Biochemist: The target is a PRD domain-containing protein from Bacillus thuringiensis, possibly just one domain of it, and the binder is an 86-residue minibinder.

The target sequence is: MQYTEKVRLENLIKCEVVDPKAGELTLTFIGKLYKKYAYTLNSQKVQMLSTHMAIALTRILRKELIEQNFYEEIKTEIKSSPYLAEAKDEITWLSQKLGEEIPDHERAYLYLHYISLLQDINLRKEVTN

The starting binder is: QEEKRELKQQLLQELMREFEEAAVEYFRRALAHSDDPSRTRIPEKRTIKLFVRLFRRAFGTNADDDDARRFKSRVKERLEEVIKER

Predicted starting complex, target first:
Amino acid sequence: MQYTEKVRLENLIKCEVVDPKAGELTLTFIGKLYKKYAYTLNSQKVQMLSTHMAIALTRILRKELIEQNFYEEIKTEIKSSPYLAEAKDEITWLSQKLGEEIPDHERAYLYLHYISLLQDINLRKEVTN
Amino acid sequence: QEEKRELKQQLLQELMREFEEAAVEYFRRALAHSDDPSRTRIPEKRTIKLFVRLFRRAFGTNADDDDARRFKSRVKERLEEVIKER
């Protein structure tokens, strides 16, 4: 699982879509995620999260301007999610390791991907009650 | 340099396909939560709008307007297929 994400990130770095620092930090993040959730992770969603996290971190490192009104369209899904508190904690960790503040519109983008992954994990765990 | 451009193009196509599948999954979940499963136009339009914006954010300068238009068309086609399956 993590090997597949590593190969894609290495290729994205080779073709300069992803900054090497962004790729390395993303792999560390994914490693933490696998330790926490192990075999319950949907590999396609982890691949999506890792790719889009690395691209977002690269935008931040490169100071790329991006449209900021995206947040208003996804705000309801983010605010209503029971996984938002965990997403905030994880993205705060990411910001600390990056050494830069993650702008609100990038945070929202990352929350959306992370929340989607956690929703899928809970659907697959199934309530035994 | 040419190897880098070919690799980038290959990776971008893979990511576009993943976004297409994510849009289909999002739409299926939106329909599953609907009180009236025959009302598909609002969630269809919402899904397309959201994923075109996600596409532009994810790809930025790596994809041109033609890529975005093709992505939108493919997503719409896939969502119409989901509607017909019902």

What is the site like?

Structural biologist: It is mostly helical. The binder's first helix lies along target L12, C15, M48 and T51, with charged R8 and E16 nearby. Its second helix meets target F70, E73, Y109 and L112. All structures and binding outcomes here are computed estimates, and none has been measured.

Biochemist: With the starting design as the reference, what does the mutation L15→I in the binder's first helix do?

Structural biologist: It is predicted to be helpful, so this candidate becomes the reference. Leucine rests against target R8 and T51, while isoleucine keeps only T51. Its branched shape may fit better, but the contacts don't explain the gain.

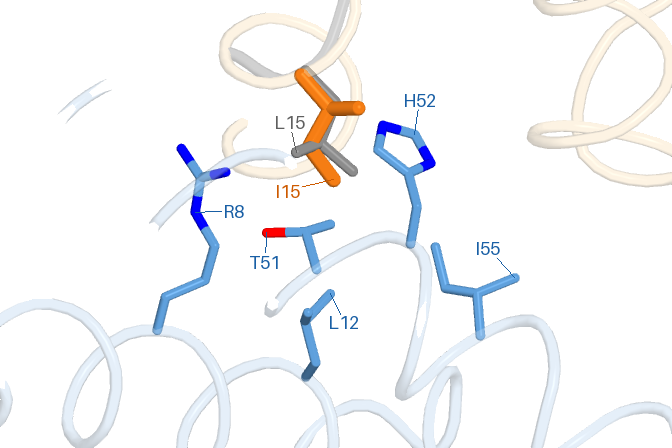
L15→I near target R8, T51 and I55, with the old side chain gray, the new one orange and target residues blue. Here and below, any dashes link polar atoms that lie close in one sampled model; a bond that most other predictions lack is treated as absent in the text.

Biochemist: What about K49→R, in the second helix?

Structural biologist: That is predicted to be harmless, with no gain, so lysine stays. Lysine lies against target E73 and forms a salt bridge with it, whereas arginine only grazes it. That pairing seems dispensable.

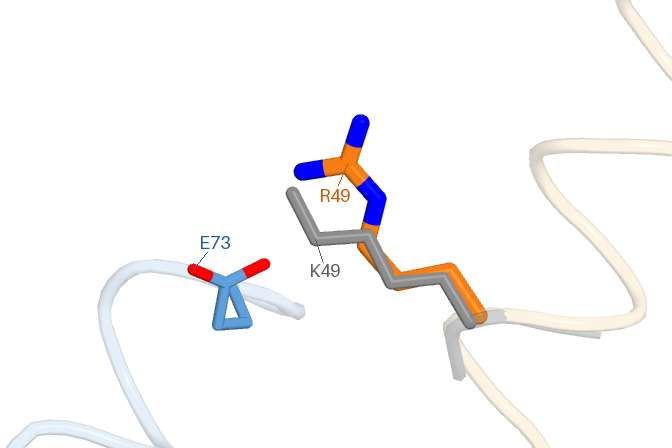
K49→R beside target E73.

Biochemist: And L7→R, early in the first helix?

Structural biologist: The prediction is that it's harmful. Leucine sits against target N11 and K14, but arginine just brushes N11. It probably gives up useful packing while bringing a positive charge near the target's lysine.

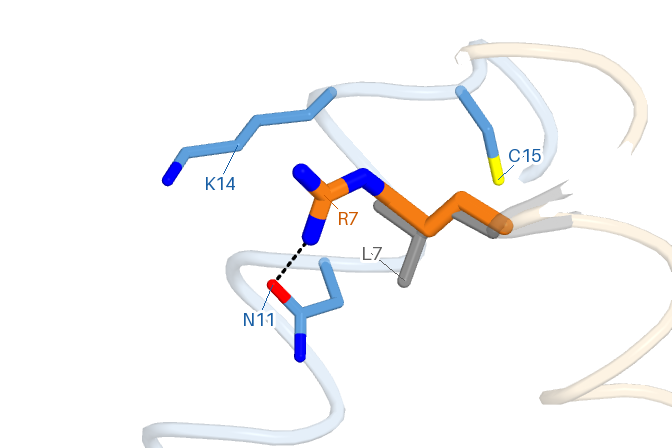
L7→R with target N11, K14 and C15.

Biochemist: One turn along, how does L11→G fare?

Structural biologist: It is predicted to be very harmful. Leucine nestles against target N11 and L12, and glycine has no side chain to replace it. Both the lost packing and glycine's tendency to loosen helices are likely costs.

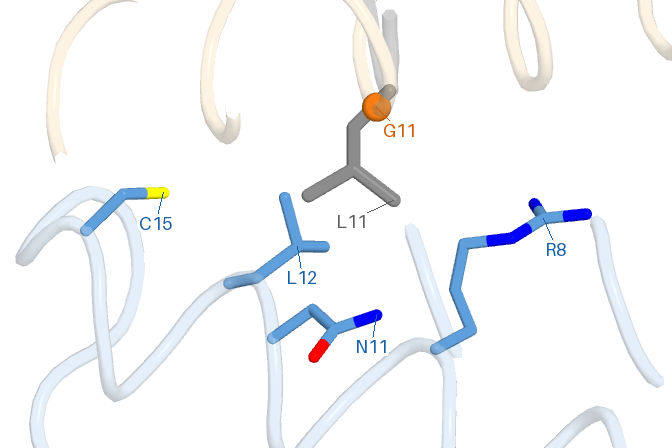
L11→G with target R8, N11, L12 and C15.

Biochemist: What happens with R53→S in the second helix?

Structural biologist: This mutation is predicted to be helpful and joins I15 in the reference. Arginine's salt bridge to target E73 gives way to a serine hydrogen bond with target Y109, and binder A58 now touches target H52. A short polar side chain may let this helix settle more snugly.

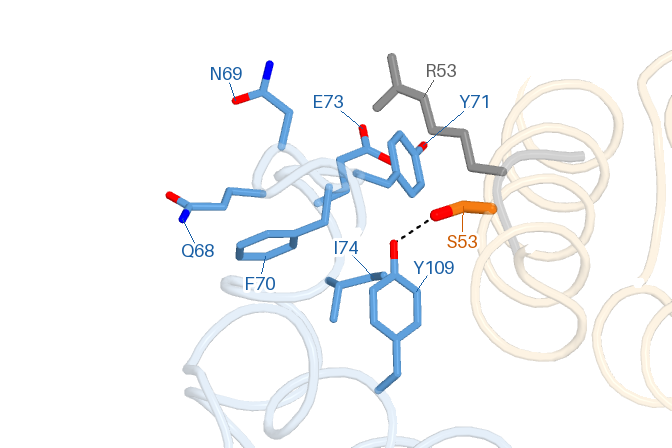
R53→S among target F70, E73 and Y109.

Biochemist: Back at binder position 15, what of I15→Q?

Structural biologist: Glutamine there is predicted to be harmful. In the current reference, isoleucine touches target R8 and T51, and glutamine retains only T51. A polar amide probably suits this spot less well than a hydrocarbon side chain.

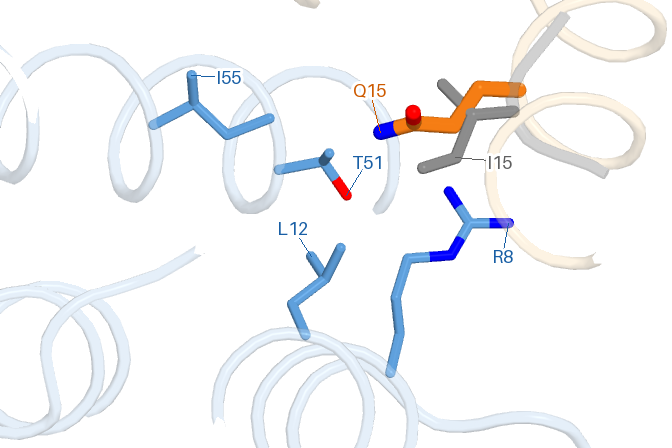
I15→Q near target R8, L12 and T51.

Biochemist: How does A58→Y do, in the second helix?

Structural biologist: It comes out as harmful in the predictions. Alanine touches target H52, and tyrosine extends that to T51 and I55. The added contact brings no reward, perhaps because a rigid ring is awkward to accommodate here.

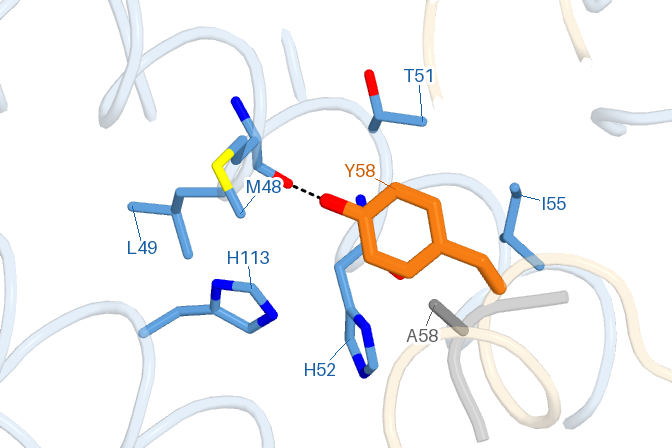
A58→Y with target T51, H52 and I55.

Biochemist: And next door, R57→I?

Structural biologist: That candidate is predicted to be harmless but no better, so it isn't kept. Arginine lies against target H52, I66 and Y109, and hydrogen-bonds to target H105 and the backbone of E67 and N69. Isoleucine keeps only the H52 and Y109 packing and a backbone hydrogen bond to target R59. Arginine's far-reaching bonds apparently add little overall.

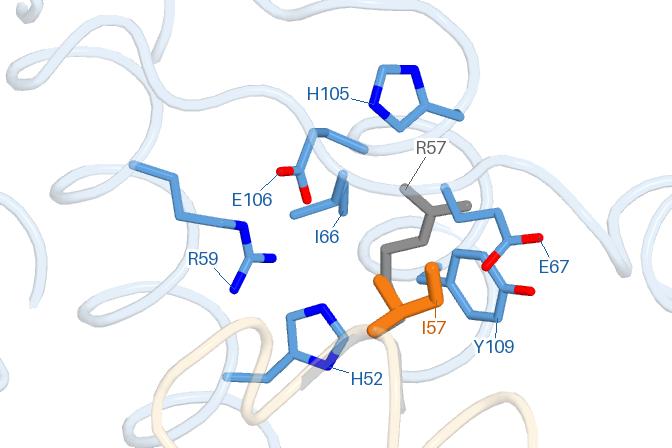
R57→I among target H52, R59, I66 and Y109.

Biochemist: What does reversing a first-helix charge with E18→R do?

Structural biologist: The reversal is predicted to be harmless, and the reference stands. Glutamate's salt bridge to target R8 goes, but arginine hydrogen-bonds to target Q44 and lies along Q44, Q47 and M48. The new contacts may offset the loss.

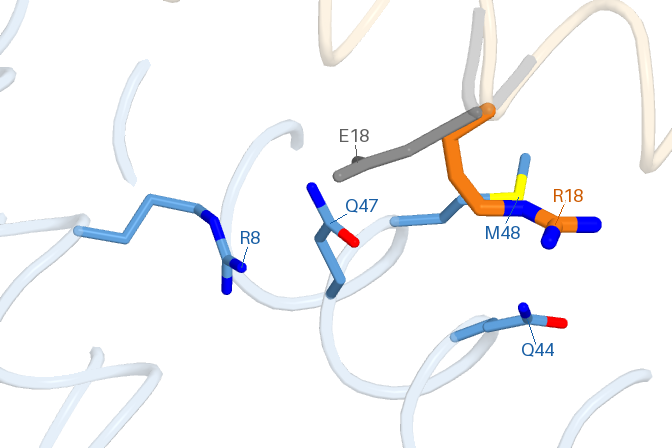
E18→R with target R8, Q44, Q47 and M48.

Biochemist: Further along that helix, what about E25→W?

Structural biologist: It is predicted to be severely harmful. Glutamate pairs with target K45, despite sitting near the like-charged D120. Tryptophan instead meets target L112, H113 and S116, and the whole binder shifts, parting binder K8 from target V17 and binder F19 from target M48. The bulky ring seems incompatible with the previous seating.

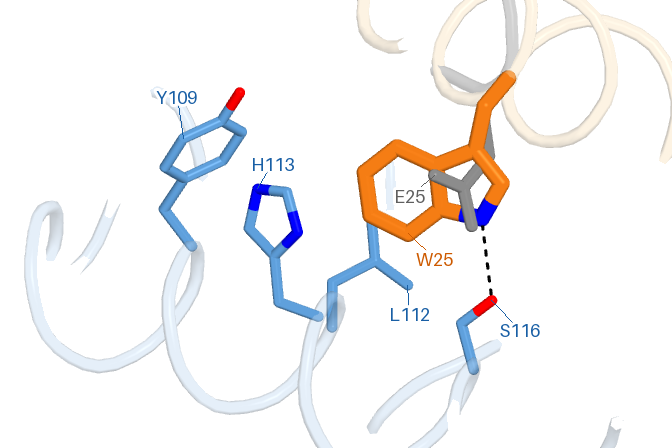
E25→W near target L112, H113 and S116, with the old binder laid onto the new pose.

Biochemist: And E2→L, at the binder's N-terminus?

Structural biologist: Predicted to be harmless, it leaves the reference unchanged. Neither residue makes lasting contact with the target, so leucine has nothing there to grip.

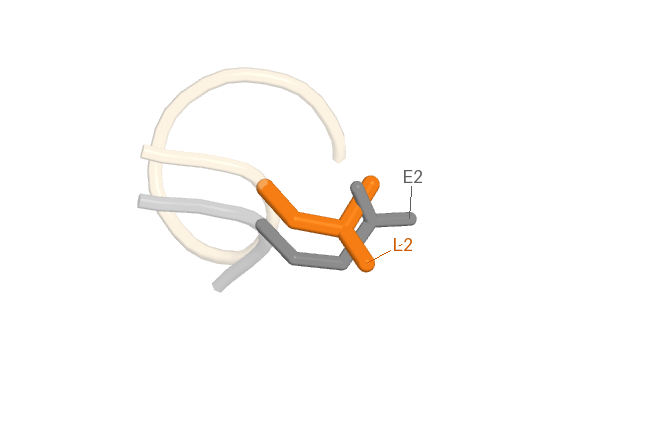
E2→L, with no target residue close enough to draw.

Biochemist: Returning to the second helix, how about R57→V?

Structural biologist: Valine is predicted to be harmless, without earning a place. It preserves the packing on target H52, I66 and Y109 and the backbone bond to R59, while dropping arginine's other hydrogen bonds. Again, a long side chain looks unnecessary.

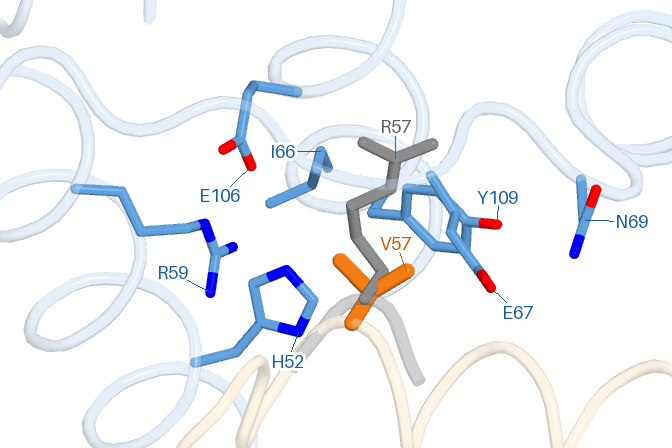
R57→V with target H52, R59, I66 and Y109.

Biochemist: What does A58→M give?

Structural biologist: No real change: it is predicted to be harmless, and alanine remains. Methionine keeps the contact with target H52, reaches T51 and makes a backbone hydrogen bond to R59. Its flexibility may let it fit where tyrosine struggles.

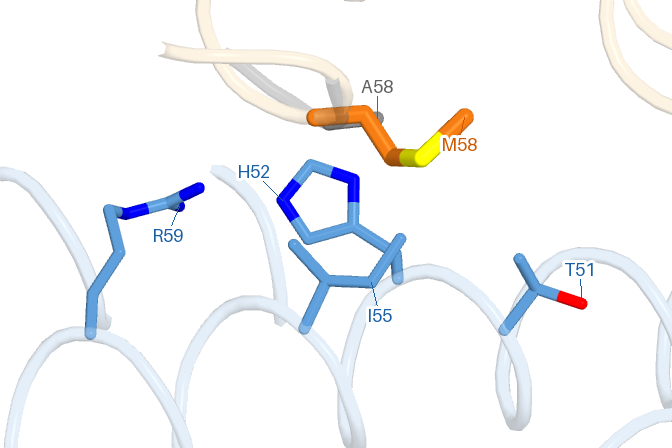
A58→M beside target T51, H52 and R59.

Biochemist: And K8→L, in the first helix?

Structural biologist: This one is predicted to be harmless too, and isn't adopted. Lysine lies across target C15 and V17, which leucine hardly reaches. That contact seems to matter little.

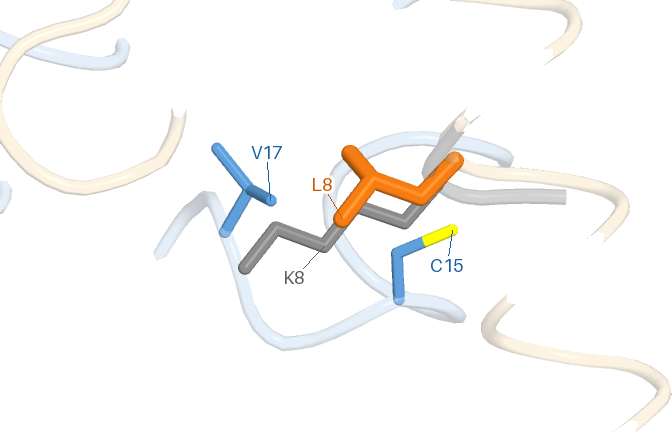
K8→L beside target C15 and V17.

Biochemist: Does K4→L, a turn earlier, behave the same way?

Structural biologist: No, it is predicted to be harmful. Lysine forms a salt bridge with target E16, while leucine leans on target K14 instead. The charge pair is probably worth more than that packing.

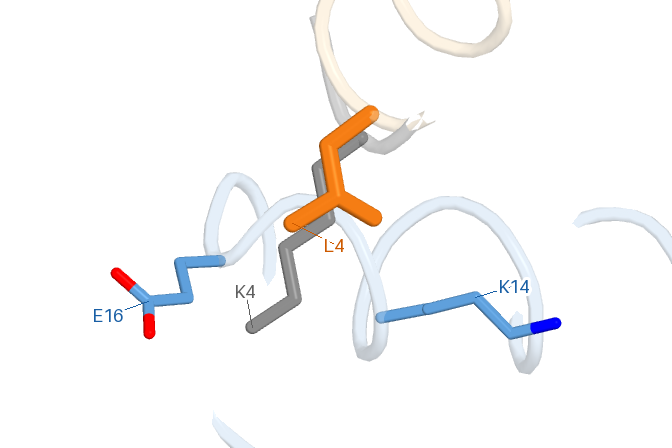
K4→L with target K14 and E16.

Biochemist: What about L54→E, in the second helix?

Structural biologist: The predictions make it strongly harmful. Leucine packs against target Y109, L112 and H113. Glutamate still touches Y109 and hydrogen-bonds to target H52 and H113, but loses L112. Those bonds probably cannot repay the cost of taking a charge out of water and into a largely nonpolar patch.

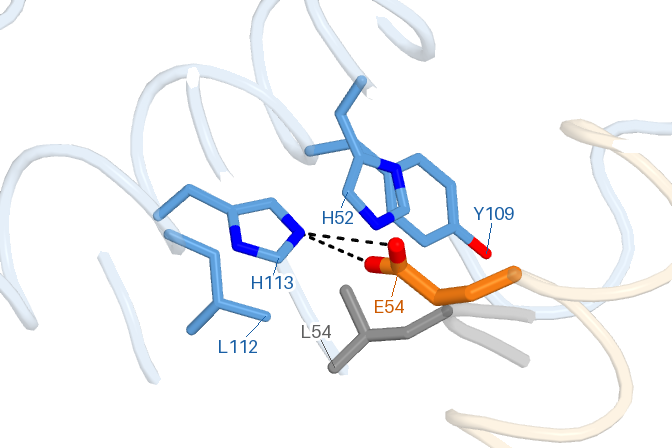
L54→E among target H52, Y109, L112 and H113.

Biochemist: How does R57→S turn out?

Structural biologist: It is predicted to be helpful, and the reference now carries it alongside I15 and S53. Serine gives up arginine's reach to target I66, E67, N69 and H105, keeps the Y109 contact and the R59 backbone bond, and hydrogen-bonds to target H52. Binder A58 also gains a backbone bond to R59. Since isoleucine and valine bring no gain, the hydroxyl or serine's still smaller size may be what counts.

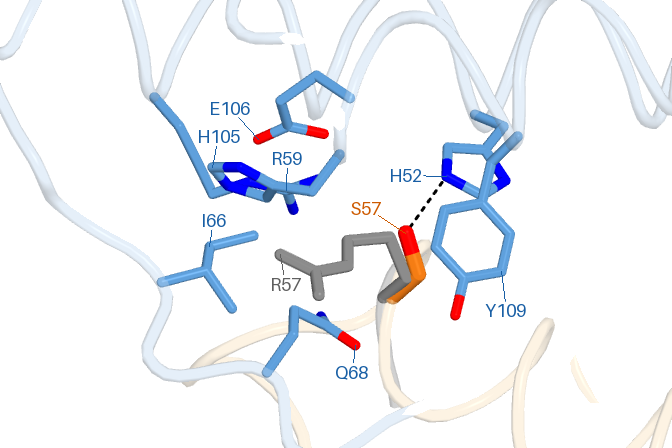
R57→S with target H52, R59 and Y109.

Biochemist: And R41→Q, earlier in the second helix?

Structural biologist: That mutation is predicted to be harmless and is not carried forward. Neither side chain holds on to the target, which fits the lack of change.

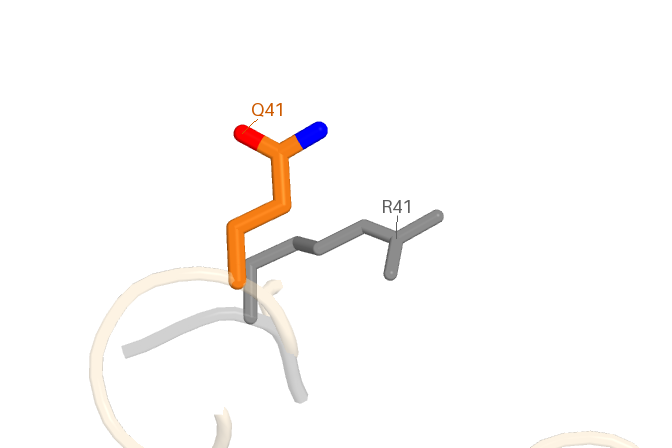
R41→Q, with no target residue near enough to show.

Biochemist: What about T47→E, in the same helix?

Structural biologist: It is predicted to be harmful. Neither threonine nor glutamate stays in touch with the target. Binder K49 shifts its packing from target E73 to F70, but the contacts give no clear reason for the loss.

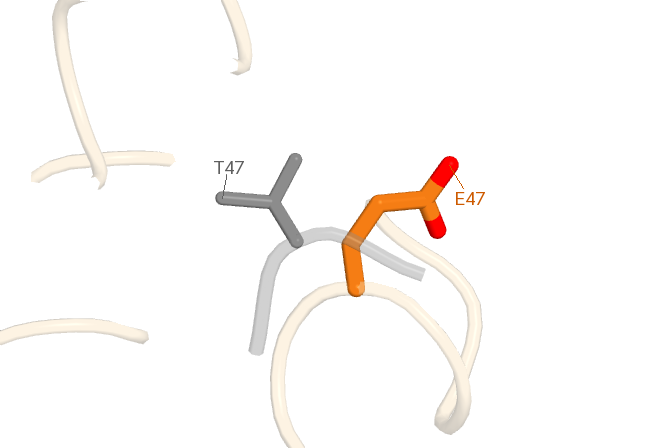
T47→E, with no target residue within drawing range.

Biochemist: So which design is best overall?

Structural biologist: The candidate combining L15→I, R53→S and R57→S. It is predicted to bind far better than the starting design, with a confidently modelled interface.

Its sequence is: QEEKRELKQQLLQEIMREFEEAAVEYFRRALAHSDDPSRTRIPEKRTIKLFVSLFRSAFGTNADDDDARRFKSRVKERLEEVIKER

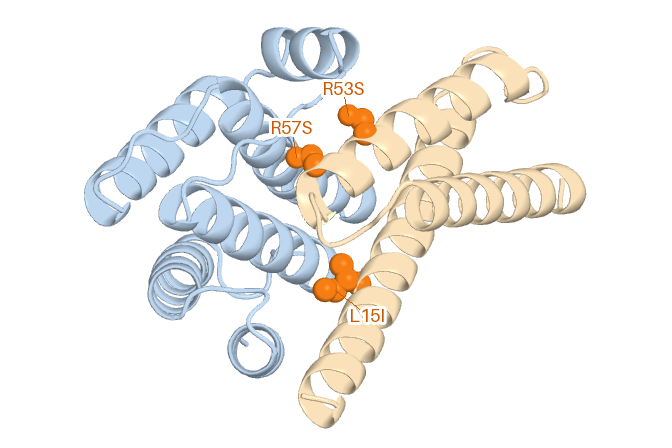
The final complex, with the target pale blue, the binder pale orange and the side chains changed from the start as orange spheres.

Biochemist: What does this target want from a binder?

Structural biologist: The predictions favor a nonpolar anchor on each helix: binder L11 against target N11 and L12, and binder L54 against target Y109, L112 and H113. The first helix also does best with leucine at 7, isoleucine at 15 and a lysine at 4 to pair with target E16. On the second, they favor small polar serines at 53 and 57, hydrogen-bonded to target Y109 and H52 respectively, with alanine or methionine at 58. Binder positions 2, 8, 18, 41 and 49 tolerate the substitutions tried.

The changes to avoid, by these predictions, are glycine at 11, a charge in place of leucine at 7 or 54, glutamine at 15, leucine at 4, glutamate at 47 and large aromatic rings at 25 or 58. Here, a compact side chain that suits its surroundings often does better than one that touches more of the target.